# Tuning a nanobody against a bacterial DUF3850 protein

The target is a bacterial DUF3850 domain-containing protein.

Target sequence: MVHELKIWPEYFDAVEAGLKTFEIRQDDRGYKSGDVLTLREYDPTEQAYTGRALCRRVTYTSTFAQRAGYVVMALGNIDRSRVNVRTEQTIP

Starting nanobody, numbered sequentially along the chain: QVQLQESGGGLVQAGGSLKLSCTASGLTGEILAMGWFRQIARKKREFVASIATILGLTNYLDSVKGRFIISRDDAKNTLYLQMNSLKPEDTAVYYCAALIEYIRGGRPRYSTYWGQGTQVTVSS

This is the structural model for those sequences.
Amino acid sequence: MVHELKIWPEYFDAVEAGLKTFEIRQDDRGYKSGDVLTLREYDPTEQAYTGRALCRRVTYTSTFAQRAGYVVMALGNIDRSRVNVRTEQTIP
Amino acid sequence: QVQLQESGGGLVQAGGSLKLSCTASGLTGEILAMGWFRQIARKKREFVASIATILGLTNYLDSVKGRFIISRDDAKNTLYLQMNSLKPEDTAVYYCAALIEYIRGGRPRYSTYWGQGTQVTVSS
């Protein structure tokens, strides 16, 4: 399953850098191990997507010590066959 | 004010070991993740390792896997990096980072804080 989620630029940078290896979300979609998250950078000041995105695989989920209805998702590297998940938007 | 204080750097011979420490103080919220980054002269700051406090999730730069071990002492708010089998290529200033959640206007917010760095020098 693939889920598209908004993420603010500061949090996007932390995921990209490798510091933020998890996502905490209200479990409104039944997130499961093996699912893919497409994290689309959304600038709340400009109220627009920036054009950057990352894909991560959900490797593990847990509700331990979370508010009711929330899930923690561990994020792993993407499948290398998904070349379109890297959004480096450059003119070569 | 959140402050991160690194220690444990120094000069070591290739093949040697060092253990870095980073203590967080002045916390305004809950630490969600901590990590180590390094800056080699004239290059961009590079991710080395991270640990999330939730579930103890760890991640490593490929070139340090099996040599470096990240760990944390929750009671002391202290992050460690055990660096084994050190190579001259590991020479860098090592920085601690923490991702901290705080509540603002009734909503959770996240900020990343950085230490000032500790020098690690690995000689041949």
């Amino acid at each position: 399953m693939v889920h598209e989620l908004k993420i603010w630029p500061e949090y996007f940078d932390a995921v990209e850098a490798g510091l933020k290896t998890f996502e905490i979300r209200q479990d409104d979609r039944g997130y499961k191990s093996g699912d893919v998250l497409t994290l689309r950078e959304y600038d709340p000041t400009e109220q627009a997507y920036t054009g950057r995105a990352l894909c991560r695989r959900v490797t593990y989920t847990s509700t331990f010590a979370q508010r009711a209805g929330y899930v923690v998702m561990a994020l792993g590297n993407i499948d290398r066959s998904r070349v379109n998940v890297r959004t480096e938007q450059t003119i070569p | 004010q959140v402050q991160l204080q690194e220690s444990g750097g120094g000069l070591v011979q290739a093949g040697g070991s060092l253990k870095l420490s980073c203590t967080a103080s002045g916390l305004t919220g809950e630490i969600l993740a901590m990590g180590w980054f390094r800056q080699i002269a004239r290059k961009k700051r590079e991710f080395v390792a991270s640990i999330a406090t939730i579930l103890g999730l760890t991640n490593y730069l490929d070139s340090v896997k099996g040599r470096f071990i990240i760990s944390r002492d929750d009671a002391k708010n202290t992050l460690y990096l055990q660096m084994n089998s050190l190579k001259p290529e590991d020479t860098a200033v090592y920085y601690c980072a923490a991702l901290i959640e705080y509540i603002r206007g009734g909503r959770p917010r996240y900020s990343t804080y950085w230490g000032q760095g500790t020098q690690v020098t690995v000689s041949s």

Every structure and binding outcome here is a computed prediction, with no measured affinity behind it.

## Variant 1: Positions 32 and 35

With Leu32→Pro and Gly35→Ser in CDR1, the nanobody was predicted to bind about as well as the starting design, which remained the template, the best design so far. Proline kept leucine's contact with the target's Phe22, and serine rested against target Leu19, which glycine had only grazed. Elsewhere, binder Ile54 gained Phe22 and binder Thr112 gained Leu19, while framework Phe37 lost Leu19.

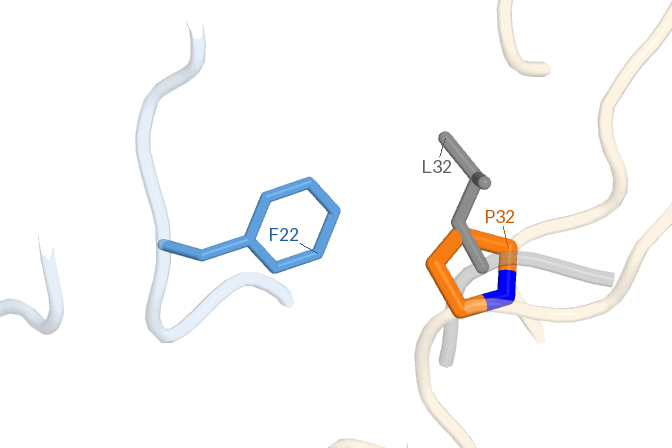
Leu32→Pro beside target Phe22, with the old side chain in gray, the new one in orange and the target in blue. Each close-up shows one of several predicted models, with close polar atoms joined by dashes; the discussion ignores those that don't recur across predictions.

## Variant 2: Position 97

Ala97→Trp rendered the binder less potent in the prediction. This CDR3 alanine had sat against Leu19, in a target loop, and with tryptophan the model found no convincing complex. The large indole ring probably lacked room where a methyl group had fitted.

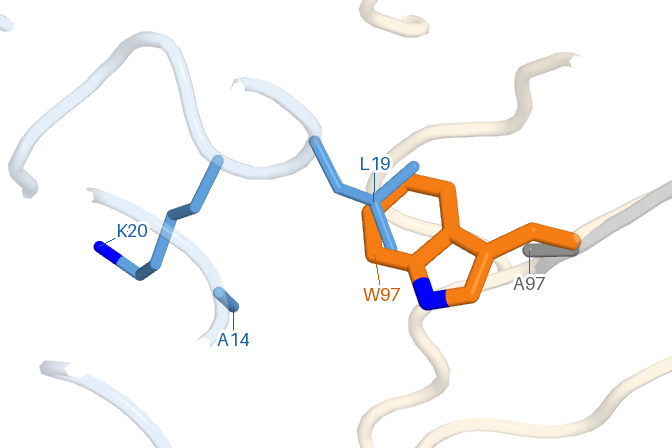
Ala97→Trp laid onto the template's pose, with target Ala14, Leu19 and Lys20.

## Variant 3: Positions 54, 99 and 111

By the model's reckoning, the variant combining Ile54→Leu, Leu99→Thr and Ser111→Leu was a weaker binder than the template. In CDR2, Ile54 had touched target Val72; in CDR3, Leu99 had spanned target Leu19, Lys20 and Phe22, and Ser111 had brushed Glu10. No reliable binding mode emerged. Shortening Leu99 may have cost hydrophobic contact, but the three mutations could not be separated.

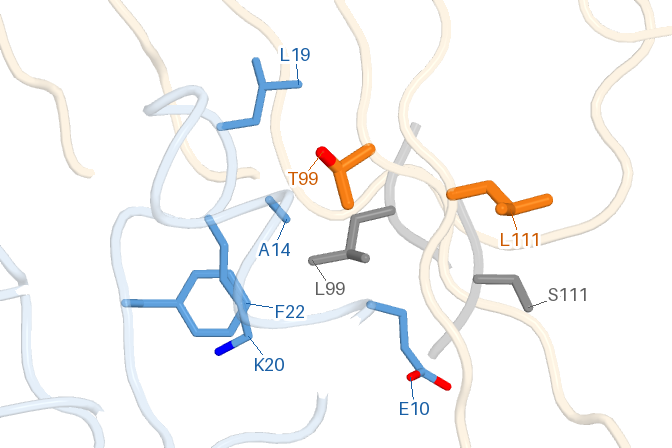
Leu99→Thr and Ser111→Leu, with target Glu10, Ala14, Leu19, Lys20 and Phe22.

## Variant 4: Position 109

As a variant of the template, Arg109→Ile was predicted to be about equally effective, and it was not kept. The CDR3 arginine had lain against target Trp8, whereas isoleucine only skimmed Tyr11. Binder Ile54 again gained Phe22, and binder Phe37 lost Leu19. The Trp8 contact therefore looked dispensable.

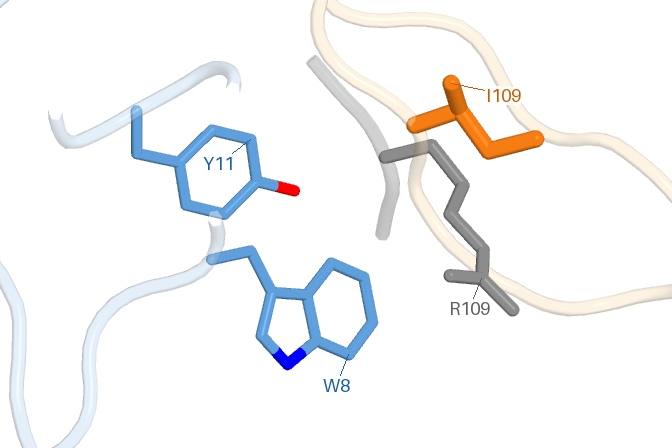
Arg109→Ile, with target Trp8 and Tyr11.

## Variant 5: Position 35

Gly35→Met made the nanobody a less potent binder in the model, and its placement became uncertain. Glycine had been just within reach of target Leu19. Since serine had been tolerated here alongside Leu32→Pro, the space probably admitted a small side chain but not a long one.

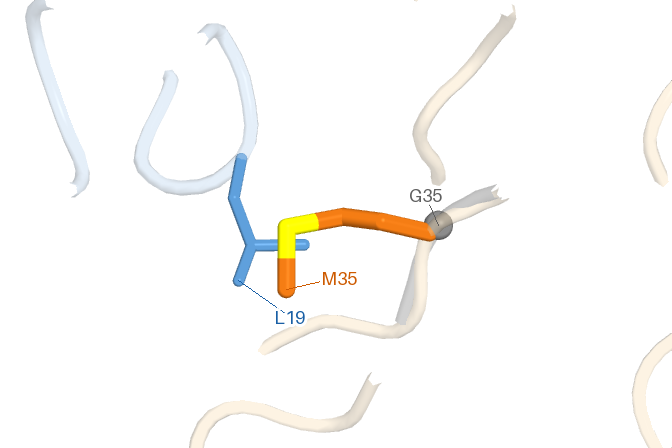
Gly35→Met laid onto the template's pose, beside target Leu19.

## Variant 6: Position 54

The model judged the Ile54→Thr variant a weaker binder than the template. Isoleucine had leaned on Val72, in a target strand, and threonine yielded no dependable complex. Threonine keeps the branched shape but is smaller and carries a hydroxyl, which probably suited this nonpolar surface poorly.

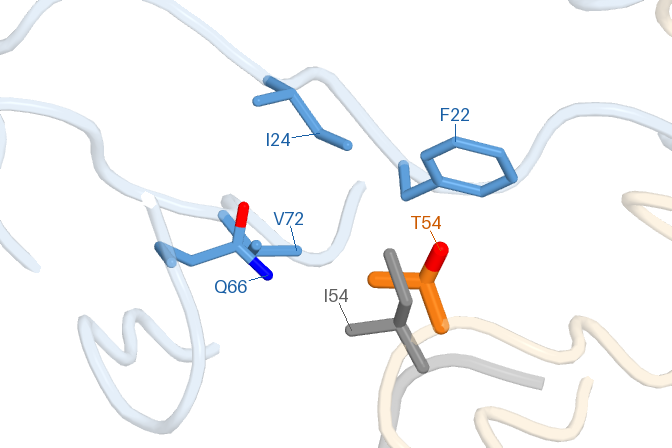
Ile54→Thr, with target Phe22, Ile24, Gln66 and Val72.

## Variant 7: Positions 54 and 57

Together, Ile54→His and Leu57→Trp gave a weaker predicted binder. The original CDR2 residues had met the target's Val72 and Ala74, respectively, and the variant could not be placed with confidence. Histidine's polarity or tryptophan's bulk could each have spoiled the fit against these small hydrophobic side chains.

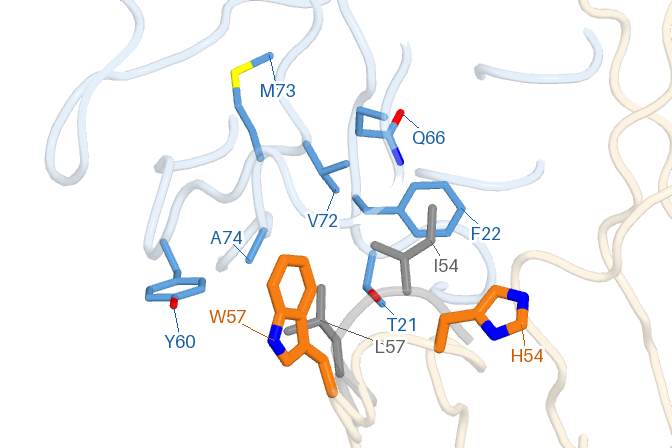
Leu57→Trp and Ile54→His, with target residues including Phe22, Tyr60, Val72 and Ala74.

## Variant 8: Positions 55, 99 and 111

Leu55→Tyr, Leu99→Phe and Ser111→Asn lowered the binder's predicted potency. Leu55 in CDR2 had nestled against target Tyr60 and Val72, Leu99 against Leu19, Lys20 and Phe22, and Ser111 had lain near Glu10. The model settled on no clear arrangement. Rigid rings may have crowded sites that leucine already filled, though no single mutation could be blamed.

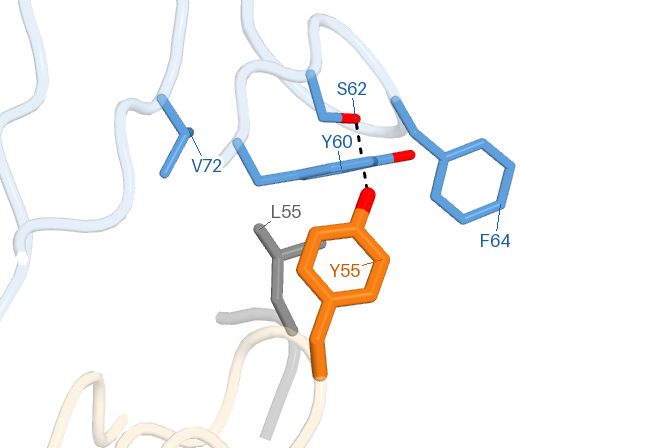
Leu55→Tyr, with target Tyr60, Ser62, Phe64 and Val72.

## Variant 9: Positions 50 and 59

By the model's estimate, the CDR2 variant with Ser50→Gln and Asn59→Ser bound more weakly than the template. Ser50 had hydrogen-bonded to the backbone of target Gly18, while Asn59 had only brushed Thr21. The new complex was too uncertain to read. Glutamine can also form hydrogen bonds, but it may have been too long for this close approach.

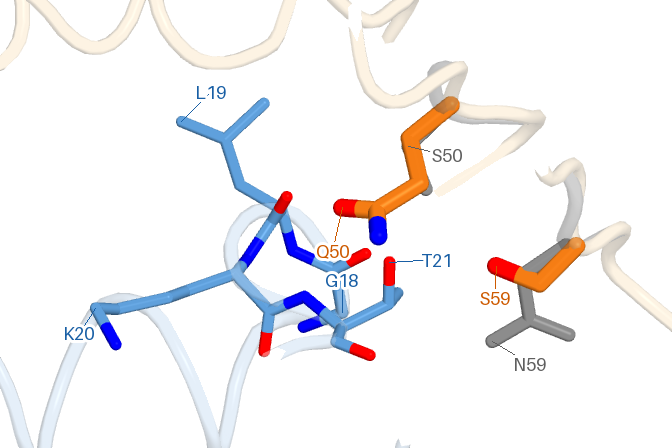
Ser50→Gln and Asn59→Ser laid onto the template's pose, with target Gly18, Leu19, Lys20 and Thr21.

## Variant 10: Position 108

As a variant of the template, Pro108→Tyr was a stronger predicted binder, and it became the new template. The CDR3 proline had hardly reached target Tyr11, whereas tyrosine lay against Arg67 in a target loop. Binder Ile54 also picked up Phe22. Aromatic rings pair well with arginine's flat, positively charged group, which plausibly explained the gain.

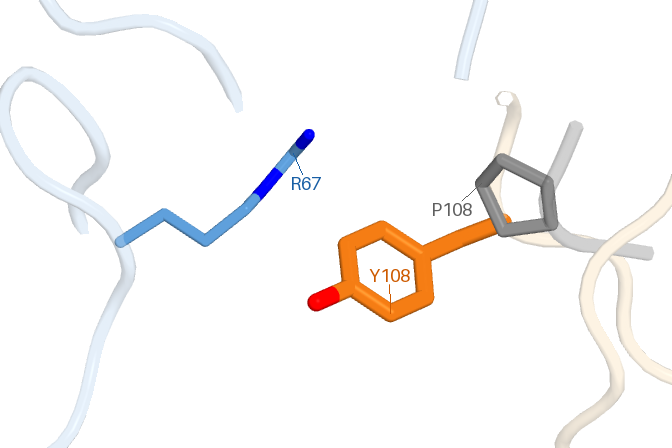
Pro108→Tyr beside target Arg67.

## Variant 11: Positions 50, 109 and 111

Ser50→Leu, Arg109→Ile and Ser111→Asp rendered the binder far less potent in the prediction, with no trustworthy complex. Arg109→Ile alone had been neutral on the earlier template, so suspicion fell on the others. Leucine could not make Ser50's side-chain hydrogen bond to target Gly18, and aspartate put a negative charge near target Glu10.

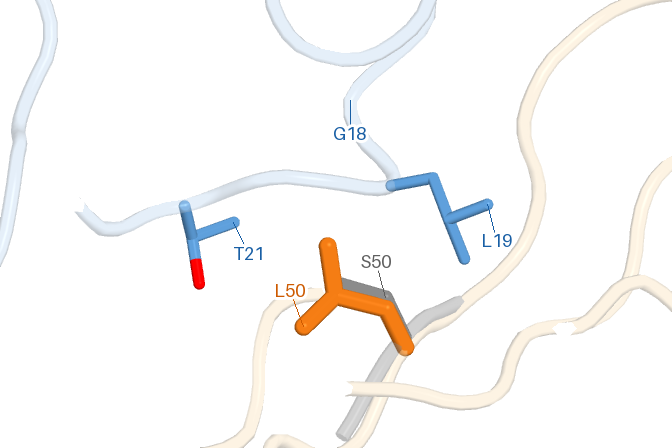
Ser50→Leu laid onto the template's pose, with target Gly18, Leu19 and Thr21.

## Variant 12: Position 111

By the model's reckoning, the Ser111→Phe variant was a far weaker binder than the template. Serine had made only glancing contact with Glu10, on a target helix, and phenylalanine left the binding mode unresolved. A large, wholly nonpolar ring was probably a poor neighbor for that carboxylate.

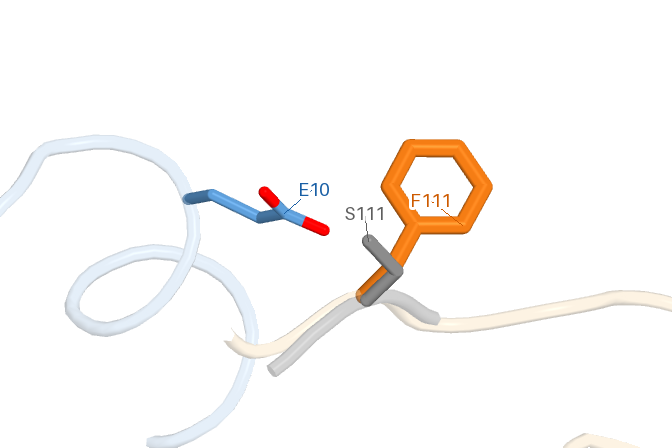
Ser111→Phe laid onto the template's pose, beside target Glu10.

## Variant 13: Position 111

Ser111→His was predicted to be a stronger binder than the template and was carried forward. Like serine, histidine only grazed target Glu10, so the contacts did not explain the improvement. Unlike phenylalanine, though, its ring can donate hydrogen bonds and take up a positive charge, which may have suited an acidic neighbor.

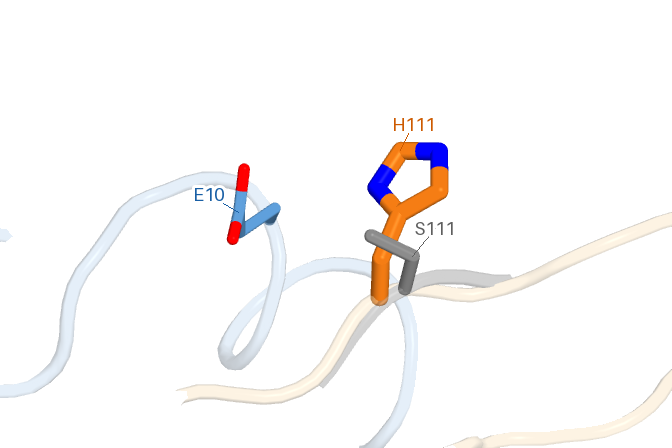
Ser111→His beside target Glu10.

## Variant 14: Position 110

Tyr110→Phe left the binder less potent in the model. Phenylalanine preserved both this CDR3 residue's backbone hydrogen bond to target Tyr11 and its packing there, and it added contact with Lys20. No lost contact accounted for the decline, but that lysine may have favored a neighbor with a polar tip.

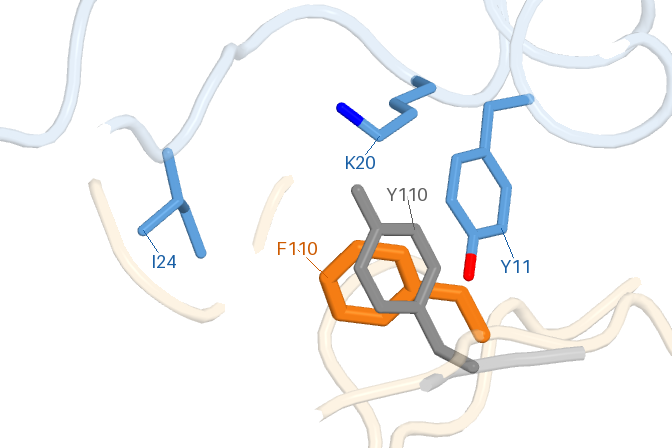
Tyr110→Phe, with target Tyr11, Lys20 and Ile24.

## Variant 15: Positions 33, 55 and 110

The model rated the variant with Ala33→Val, Leu55→Pro and Tyr110→Gln a far weaker binder than the template. Ala33 in CDR1 had touched target Leu19, Leu55 had covered Tyr60, Val72 and Ala74, and Tyr110 had held Tyr11. No credible complex remained. Crowding by valine or the loss of leucine's broad contact could have contributed, and glutamine's own effect was unknown.

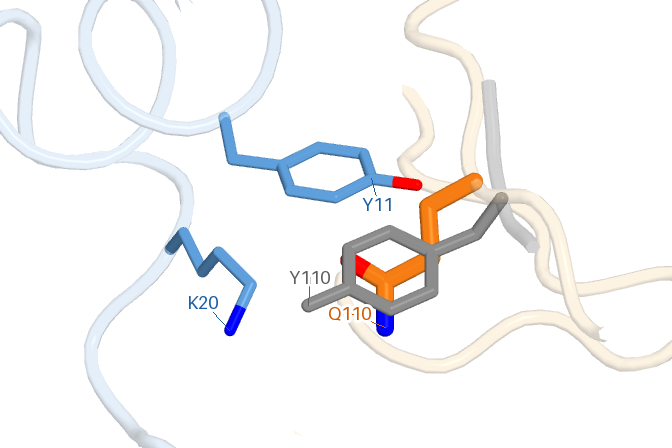
Tyr110→Gln, with target Tyr11 and Lys20.

## Variant 16: Position 54

As a variant of the template, Ile54→Met was a weaker predicted binder. Isoleucine by then touched target Phe22, Ile24 and Val72; methionine kept the last two but lost Phe22. Hydrophobicity alone seemed insufficient here, and a compact side chain that met the phenylalanine may have mattered more.

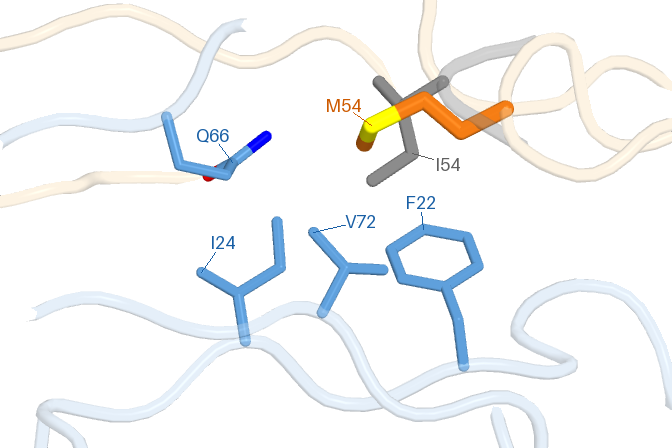
Ile54→Met, with target Phe22, Ile24, Gln66 and Val72.

## Variant 17: Positions 28, 104 and 110

Thr28→Asn, Arg104→Glu and Tyr110→Glu rendered the binder more potent in the prediction, and all three joined the template. Positions 28 in CDR1 and 104 in CDR3 had no lasting target contact before or after. Glu110 retained the backbone hydrogen bond and packing with target Tyr11 and added a salt bridge to Lys20. That charge pair was the likeliest source of the gain, although it was not tested alone.

Elsewhere, binder Phe47 reached target Ala17, Ser50 met Leu19, and Asn59 hydrogen-bonded to the Gly18 backbone, while binder Ala33 lost Leu19.

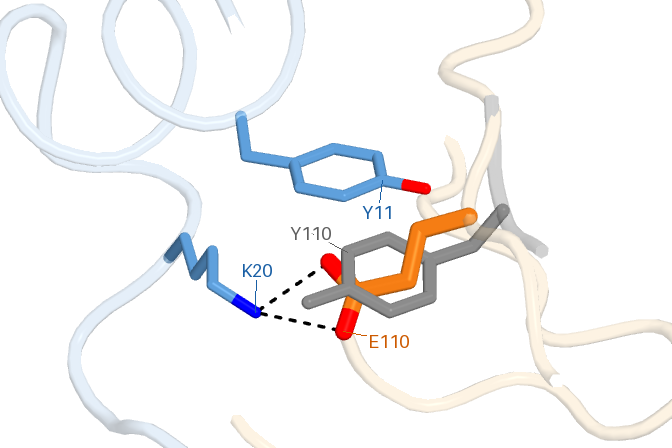
Tyr110→Glu, with target Tyr11 and Lys20.

## Variant 18: Positions 32 and 52

By the model's reckoning, the variant with Leu32→Phe and Ala52→Phe bound far more weakly than the template. Leu32 in CDR1 and Ala52 in CDR2 had both pressed against target Phe22, with Leu32 also reaching Ile24. The variant had no well-defined placement, suggesting that two extra rings overfilled the space around Phe22.

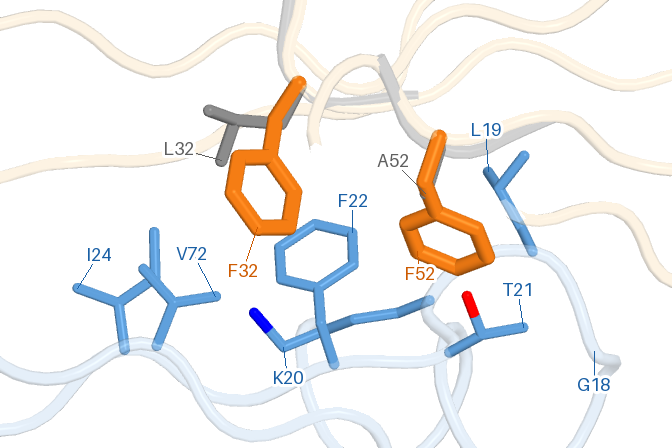
Leu32→Phe and Ala52→Phe laid onto the template's pose, with target residues including Phe22, Ile24 and Val72.

## Variant 19: Positions 54 and 58

With Ile54→Pro and Thr58→Ile, the nanobody was a stronger predicted binder than the template, and both mutations were kept. Proline retained target Phe22 but gave up Ile24 and Val72, and position 58 had no steady contact in either form. Binder Ala33 regained Leu19, while the contacts newly made by Phe47, Ser50 and Asn59 in variant 17 disappeared. These changes did not explain the gain; proline may have stiffened CDR2 in a useful shape, or Ile58 may have helped indirectly.

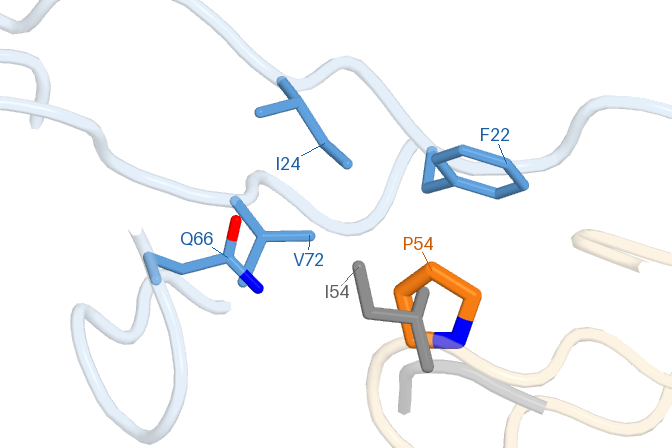
Ile54→Pro, with target Phe22, Ile24, Gln66 and Val72.

## What this target wants from a binder

Variant 19 was the best design overall, predicted to bind far better than the start and with a confidently modelled interface. It carried Thr28→Asn, Ile54→Pro, Thr58→Ile, Arg104→Glu, Pro108→Tyr, Tyr110→Glu and Ser111→His.

Final sequence: QVQLQESGGGLVQAGGSLKLSCTASGLNGEILAMGWFRQIARKKREFVASIATPLGLINYLDSVKGRFIISRDDAKNTLYLQMNSLKPEDTAVYYCAALIEYIEGGRYREHTYWGQGTQVTVSS

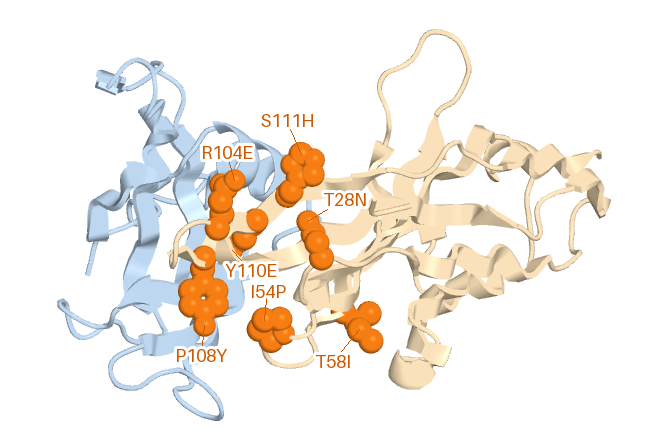
The final complex, with the target in pale blue, the binder in pale orange and side chains that differ from the start as orange spheres.

The predictions favored a snug, mostly nonpolar fit around the target's Gly18 to Phe22. Binder Ala33, Ala97 and Leu99 met Leu19, while Leu32, Ala52 and Pro54 gathered around Phe22. Framework Phe37 and Phe47 touched Ala17 and Gly18, and the short, polar Ser50 bonded to the Gly18 backbone. On the target's strands, binder Leu55 covered Tyr60, Val72 and Ala74, with Leu57 also on Ala74.

In CDR3, the model favored partners for the target's charges: an aromatic Tyr108 against Arg67, an acidic Glu110 opposite Lys20, and a polar His111, which hydrogen-bonded to Glu10 in the final complex. Backbone hydrogen bonds from binder residues 110 and 112 to target Tyr11 and Glu10 completed that edge.

The predictions argued against bulk at binder positions 35 and 97, threonine or methionine at 54, and phenylalanine at 110 or 111. Less certainly, because the mutations came in groups, they also disfavored replacing Ser50, Leu55 or Leu99, or adding large rings at 32, 52 and 57.